# Side-chain recognition between a minibinder and Yarrowia glutathione S-transferase

The target, glutathione S-transferase from Yarrowia: MAPLPIALNGDFRYVLAASALLPAIGFFHSINTLYWRAQSKTKFPKLFADESVKVDPKIDAAKKRFNCAQKAHLQFTENVNLTLLAGWITGVSYPKEAAGLIAVWAISRFLYVLAYSTGEPNRRMPPNIFNITSQLALIASALFTAFKAIA

The starting minibinder, 93 residues long: MKNFDDLSEEEIEFLADEFVDFLLDNYVDDPEDIFAVYVALELLKKLAKEKGLLSPFIDKFFDISIDQMRELAKENPEYYSEEKAEKYLKLFQ

This is the structural model for those sequences.
Amino acid sequence: MAPLPIALNGDFRYVLAASALLPAIGFFHSINTLYWRAQSKTKFPKLFADESVKVDPKIDAAKKRFNCAQKAHLQFTENVNLTLLAGWITGVSYPKEAAGLIAVWAISRFLYVLAYSTGEPNRRMPPNIFNITSQLALIASALFTAFKAIA
Amino acid sequence: MKNFDDLSEEEIEFLADEFVDFLLDNYVDDPEDIFAVYVALELLKKLAKEKGLLSPFIDKFFDISIDQMRELAKENPEYYSEEKAEKYLKLFQ
């Protein structure tokens, strides 16, 4: 069987490898959110805990951590398809660069959820900077790649 | 099709304004995120320059967008620091 010209016998394999980080990190977000939901005593189907209601110091602290974890989870879900799509478009012409940017996005998003889940949102700033930078770079390069393909 | 380098300064400023609105809508939940976006734009411009991708349009577009984000970030001085921004820019090296 002949390999595919862009995926199996060339540098696009690195795009696939970097992309494989995304489902693993997505699964982590799900587990992390469930853990903090349980610690905060927040029942389904509530999306966020009500931080204005005080129960006891342990549960109250967990409510903030749950809300941060849930926010990070939603942000991942809202943005992962953009990273993947832009990464694969870019990867048609620039596979190593696309793979690197996908990896930066994935790793920085993983650090982002860990930092956010501490309940101190300011800790997410360093990974957030690299996460934003990598995604904007992917979007710009995907538009550039697509424009060159049709020009 | 008309080249982006044919755009007037007013047209470039309009595009930069719309881009800043896009960034605020999509990357800013809290005031600290404004500083993160500002630094990200500085990093992205630095990357574009190192790759030889700064046309006159792209250079001007980034300058306007960065200036706007910098001024917005300064409105929250507890999160803004030129020293912090330079630290992140050096990490790219």

The site is helical and has two chemically distinct parts. Target residues M125, P126, I129, F130, I132, L136 and A137 form a hydrophobic face, interrupted by T133 and covered mainly by the binder's helix 2, with help from helices 1 and 4. Beside it, target residues K71, Q75, N122, R124 and N128 form a polar rim that meets an acidic stretch of the binder.

Every structure and effect described here is a computed prediction, unconfirmed by experiment. Each variant is made from, and compared with, the best design so far, called the incumbent. Mutations come in groups, so their individual roles are inferred. K71, Q75 and residues numbered above 100 belong to the target; all others named are the binder's.

1. D29W/V37L/Y79Q replaces a loop aspartate that salt-bridges K71 and hydrogen-bonds Q75, along with residues that graze I132 and N122. Predicted affinity falls. W29 lies against K71 and Q75 without either bond, which probably costs more than is gained by L37 meeting I132, Q79 bonding to N122 and D30 taking over the salt bridge.

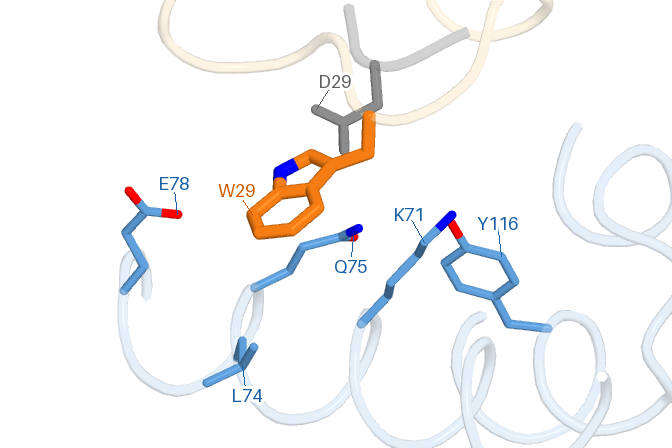
D29W beside target K71 and Q75, with the old side chain gray, the new one orange and target residues blue. The close-ups each come from a single predicted structure, whose polar contacts are dashed; only those that persist from model to model count as bonds in the text.

2. E32D/V37W/L44V/L91F alters E32, which meets N122, R124 and M125; V37, near I132; L44, against L136 and A137; and L91, against F130. The modelled interface is plausibly much less stable. D32 loses M125, V44 loses A137, and Y27 loses its hydrogen bond to Q135. W37, now on I132 and L136, may crowd helix 1 away.

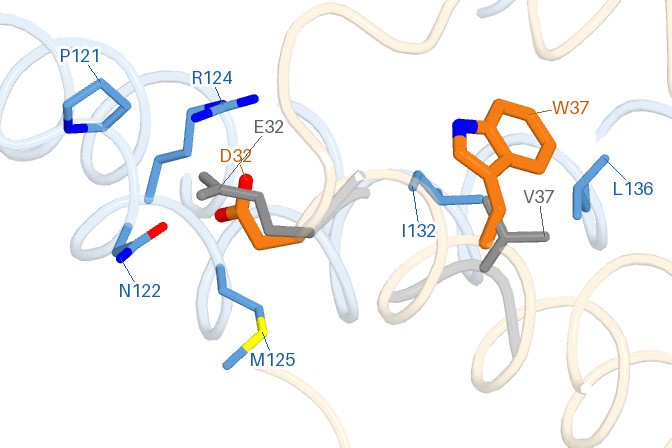
E32D and V37W with target N122, R124, M125, I132 and L136.

3. E32Q/A36M/L91W changes the glutamate paired with R124, the leucine on F130, and an alanine that skims M125, N128, I129 and I132. These mutations severely compromise predicted affinity. Q32 bonds to N122 but gives up R124 and M125, while M36 and W91 both gain contacts. The added bulk may disturb how the helices sit, although the contacts leave the cause open.

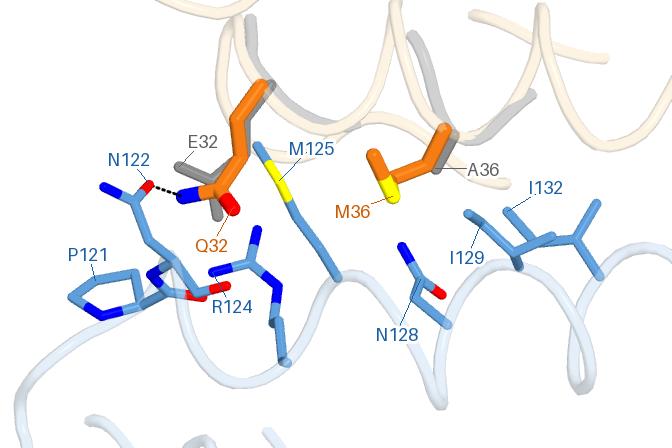
E32Q and A36M with target N122, R124, M125, N128 and I129.

4. L43V/L44I/Y79T changes L44, which covers L136 and A137, and two marginal contacts: L43 near I129, F130 and T133, and Y79 near N122. Expected affinity falls sharply. V43 meets T133, but I44 loses A137 and T79 disengages. Side chains that branch next to the backbone may suit this part of helix 2 poorly, in both reach and helical preference.

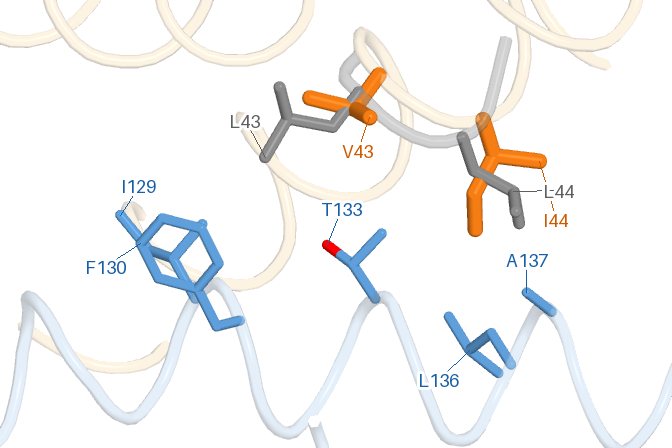
L44I and L43V opposite target T133, L136 and A137.

5. Y27I/D30Y/L43V replaces a helix 1 tyrosine that covers I132 and L136 and hydrogen-bonds Q135, an aspartate paired with R124, and the lightly engaged L43. The computed interface is plausibly far less stable. I27 keeps only I132, and Y30 trades its salt bridge for packing and a hydrogen bond to Y116. Losing the two original polar links is a likely cause.

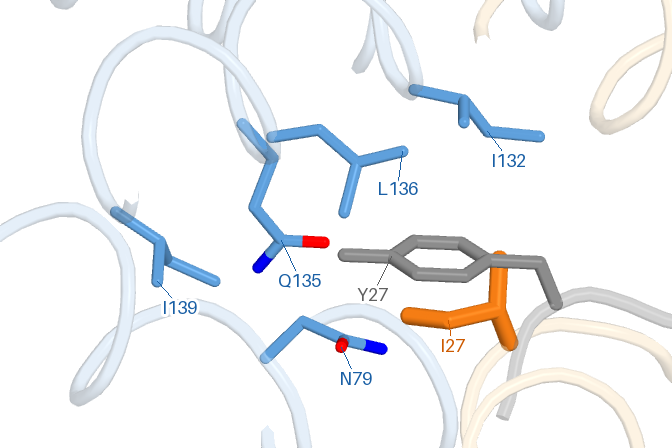
Y27I beside target I132, Q135 and L136.

6. D33Q/V39Y/A40Q runs along helix 2, where D33 bonds to R124 and N128, V39 touches I129, and A40 sits against I132 and T133. The mutations greatly compromise predicted affinity. No reliable binding arrangement emerges, so new contacts cannot be assigned. Lost charge at 33 and crowding at 40 are both possible causes.

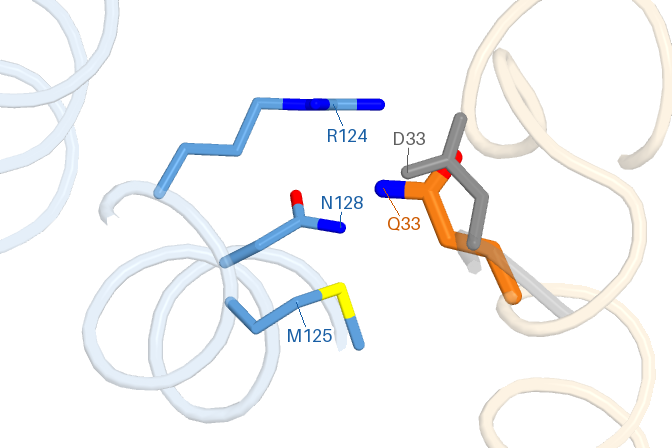
D33Q with target R124, M125 and N128.

7. D29S/F35W/A40V changes the aspartate bonded to K71 and Q75, the ring on M125, and the alanine on I132 and T133. Modelled affinity drops steeply. S29 keeps Q75 but loses K71, and W35 only brushes M125. V40 adds I129, yet L44 loses A137, suggesting that extra bulk props the helix away from the target.

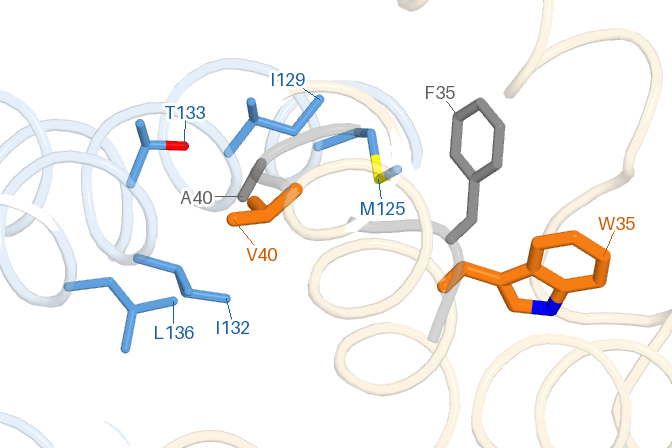
A40V and F35W with target M125, I129, I132 and T133.

8. F22W/D30E/E32Q enlarges a ring that hardly reaches L136 and alters two acids paired with R124. The predicted interface is plausibly more stable, and this variant becomes the incumbent. W22 rests on L136, E30 bonds to Y116 while keeping R124, and Q32 bonds to N122 while keeping M125. Longer reach at 22 and 30 may be what helps; E32Q also appears in variant 3, so it guarantees no gain.

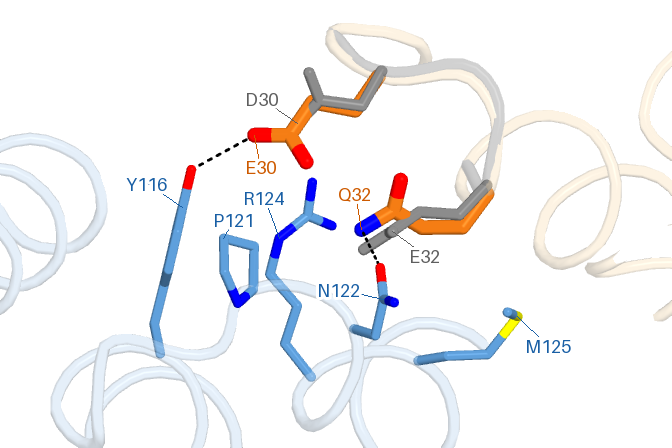
E32Q and D30E among target Y116, N122, R124 and M125.

9. F35H/V39Y/F92V replaces hydrophobic residues lying on M125, I129 and F130, respectively. The mutations compromise expected affinity. H35 retains M125 and Y39 spans M125 and I129, but both V92 and Y88 leave F130. Poorer coverage of that ring, or a more polar partner for M125, may be responsible.

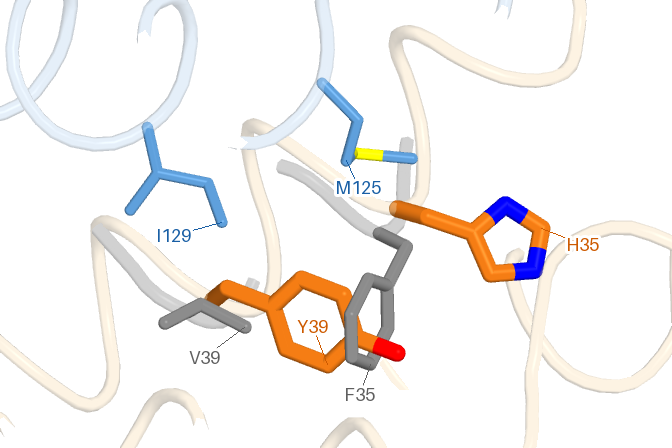
V39Y and F35H against target M125 and I129.

10. A36S/A40S/L41A adds hydroxyls to the loosely engaged A36 and to A40, on I132 and T133, and trims a leucine grazing L136. Predicted affinity holds roughly steady, and the incumbent stays. S40 keeps its packing and hydrogen-bonds T133 and the I129 backbone, while D33 loses N128. Serine seems to fit, but its bonds may only repay the cost of shedding water.

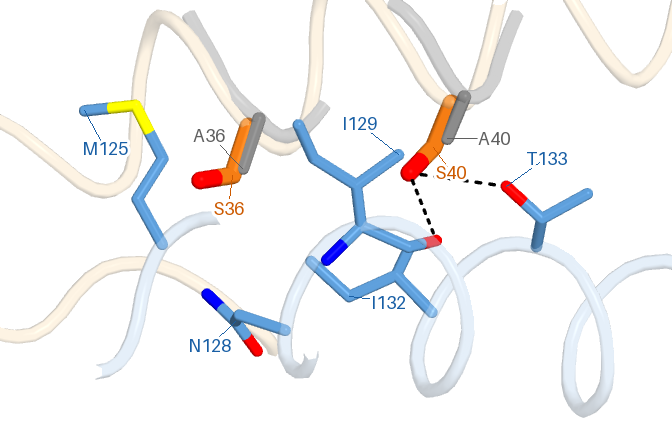
A40S and A36S with target M125, I129, I132 and T133.

11. W22V/Y27N/Q32N/Y79N shortens W22, on L136; Y27, on I132, Q135 and L136; and Q32 and Y79, both at N122. The modelled interface is plausibly much less stable. V22 disengages, N27 keeps only I132, and N32 loses the hydrogen bond to N122. The smaller side chains probably cannot span the gap.

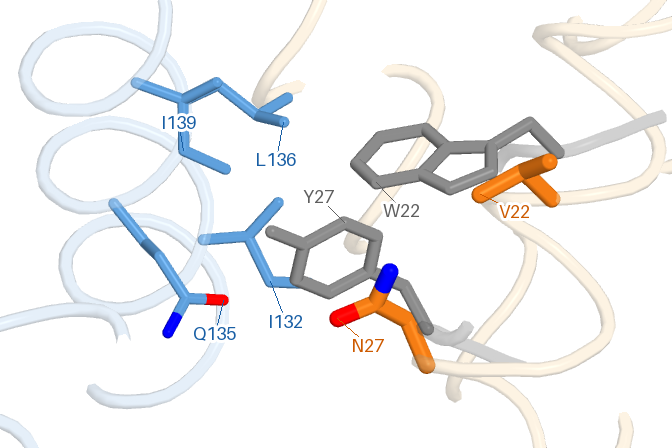
Y27N and W22V beside target I132, Q135, L136 and I139.

12. L43T/L44Q/L91W replaces three leucines: L43 skims I129 and T133, L44 covers T133, L136 and A137, and L91 brushes F130. The mutations compromise computed affinity. T43 meets T133 and W91 meets P126 and F130, but E30 loses its salt bridge. Q44 holds a polar amide against nonpolar L136 and A137, a likely mismatch.

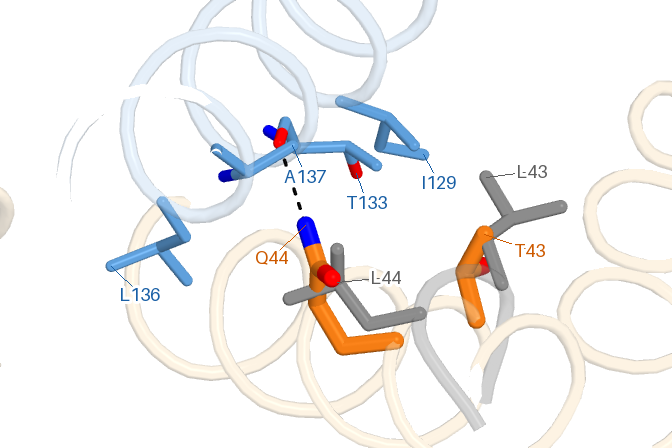
L44Q and L43T opposite target T133, L136 and A137.

13. W22F/L43Q/K87E shrinks the ring on L136 and changes L43, near I129 and T133, and a lysine without target contacts. Expected affinity is about unchanged, so the incumbent stays. F22 loses L136, whereas Q43 reaches F130 and hydrogen-bonds T133. The loss and gain may cancel.

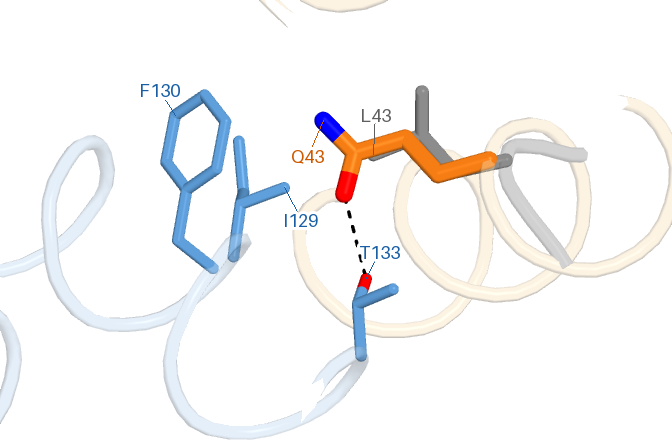
L43Q beside target I129, F130 and T133.

14. E13K/A36N/E42K reverses two charges outside the interface and replaces the alanine skimming M125, N128, I129 and I132. The predicted interface is plausibly more stable, making this the incumbent. N36 fits against M125 and I129 and hydrogen-bonds the M125 backbone, a bond that neither methionine nor serine makes here. That may explain the gain, although the lysines could act electrostatically from a distance.

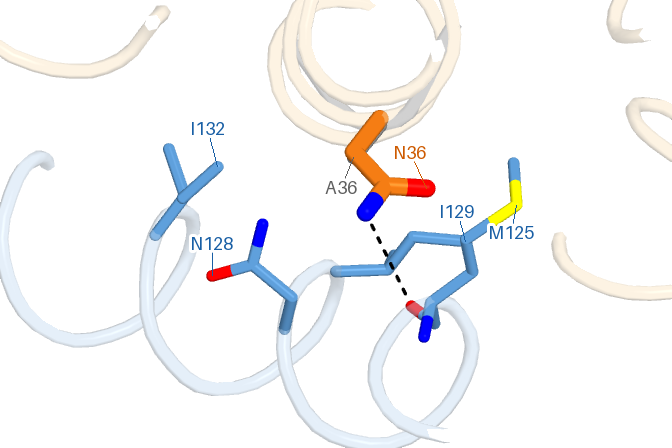
A36N among target M125, N128, I129 and I132.

15. L41V/L43M/L47M/F92Q changes L41, grazing L136; L43, grazing I129 and T133; the unengaged L47; and F92, on F130. The mutations boost predicted affinity and are carried forward. M43 covers F130 and T133, and M47 reaches A137, while V41 and Q92 make no lasting contact. Long, flexible methionines probably extend the hydrophobic interface enough to offset the lost ring.

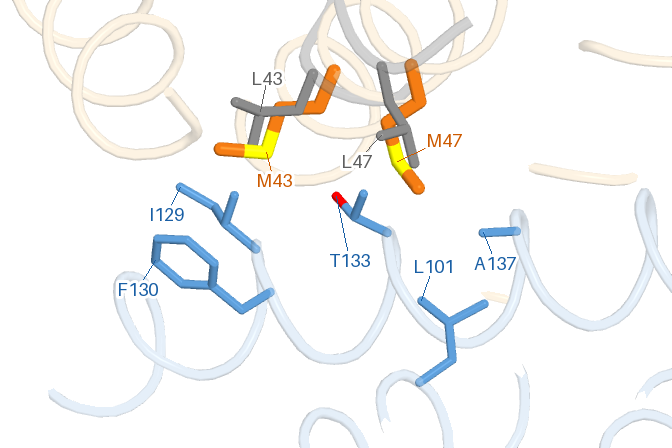
L43M and L47M with target F130, T133 and A137.

16. Y27I/A40G/Y88V cuts back Y27, on I132, Q135 and L136; A40, on I132 and T133; and Y88, on P126, I129 and F130. Computed affinity falls sharply. I27 and G40 scarcely reach the target, V88 keeps only I129, and W22 loses L136. Widespread loss of packing is the likely cause, and glycine may also loosen helix 2.

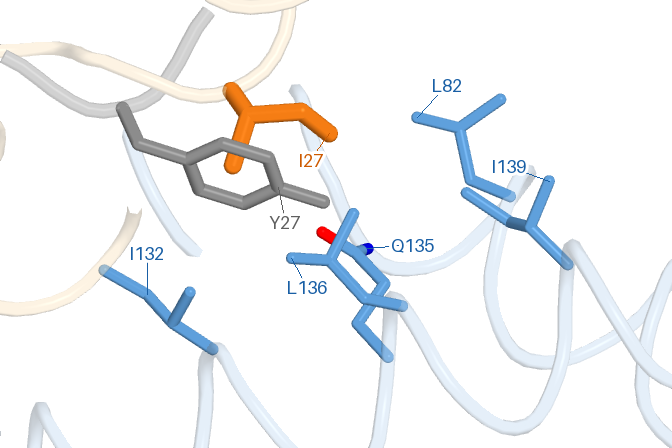
Y27I with target I132, Q135, L136 and I139.

17. L23Y/Q32L/M47T changes the leucine on L136, the glutamine on N122 and M125, and the methionine on A137. The modelled interface is plausibly far less stable. The binder's placement is too uncertain for contacts to explain this, though L32 cannot make the side-chain bond to N122 and Y23 may crowd L136.

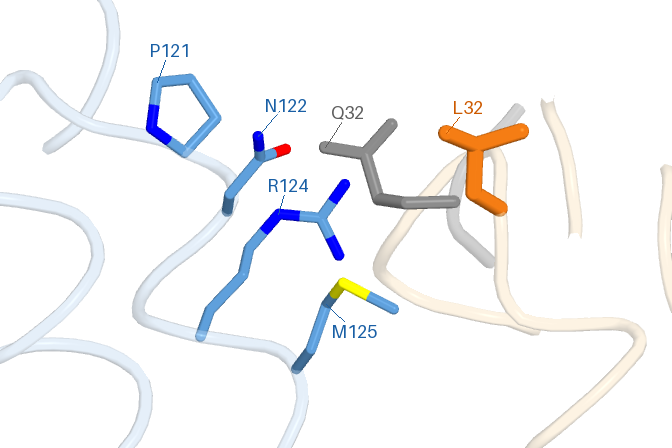
Q32L laid onto the incumbent's pose, beside target P121, N122, R124 and M125.

The best design is variant 15, which includes the mutations of variants 8 and 14 and is predicted to bind far better than the starting design, with a confidently modelled interface.

Its sequence: MKNFDDLSEEEIKFLADEFVDWLLDNYVDEPQDIFNVYVAVKMLKKMAKEKGLLSPFIDKFFDISIDQMRELAKENPEYYSEEKAEKYLKLQQ

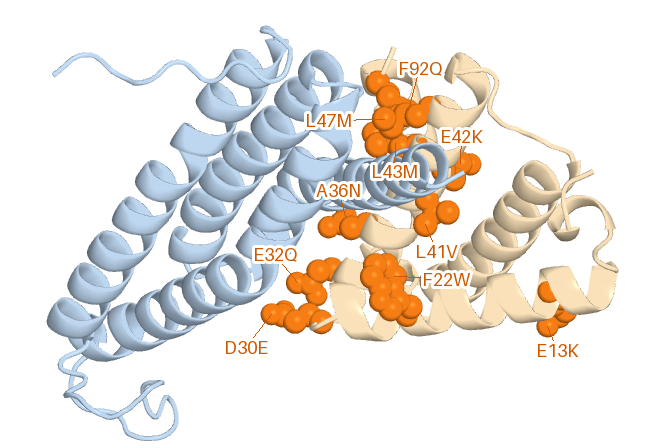
The final complex, with the target pale blue, the binder pale orange and side chains that differ from the start as orange spheres.

On the target's hydrophobic face, the predictions favor broad coverage by aromatic and nonpolar side chains. Binder W22 and L23 cover L136, Y27 combines packing with a bond to Q135, and Y88 spans P126, I129 and F130. Along helix 2, F35 and V39 meet M125 and I129, while M43, L44 and M47 extend the contact from F130 to A137. Position 40 appears to need something small, alanine or serine.

Toward the polar rim, the predictions favor acids at binder positions 29, 30 and 33 for target K71 and R124, and amides of suitable length: Q32 for N122 and N36 for the M125 backbone.

With the caution that no mutation is tested alone, they argue against removing the ring at 27 or the charge at 29, placing glycine or bulky residues at 40, putting valine or threonine at 43, and replacing the leucine at 44. Added contacts seldom appear to help when they come at the expense of these.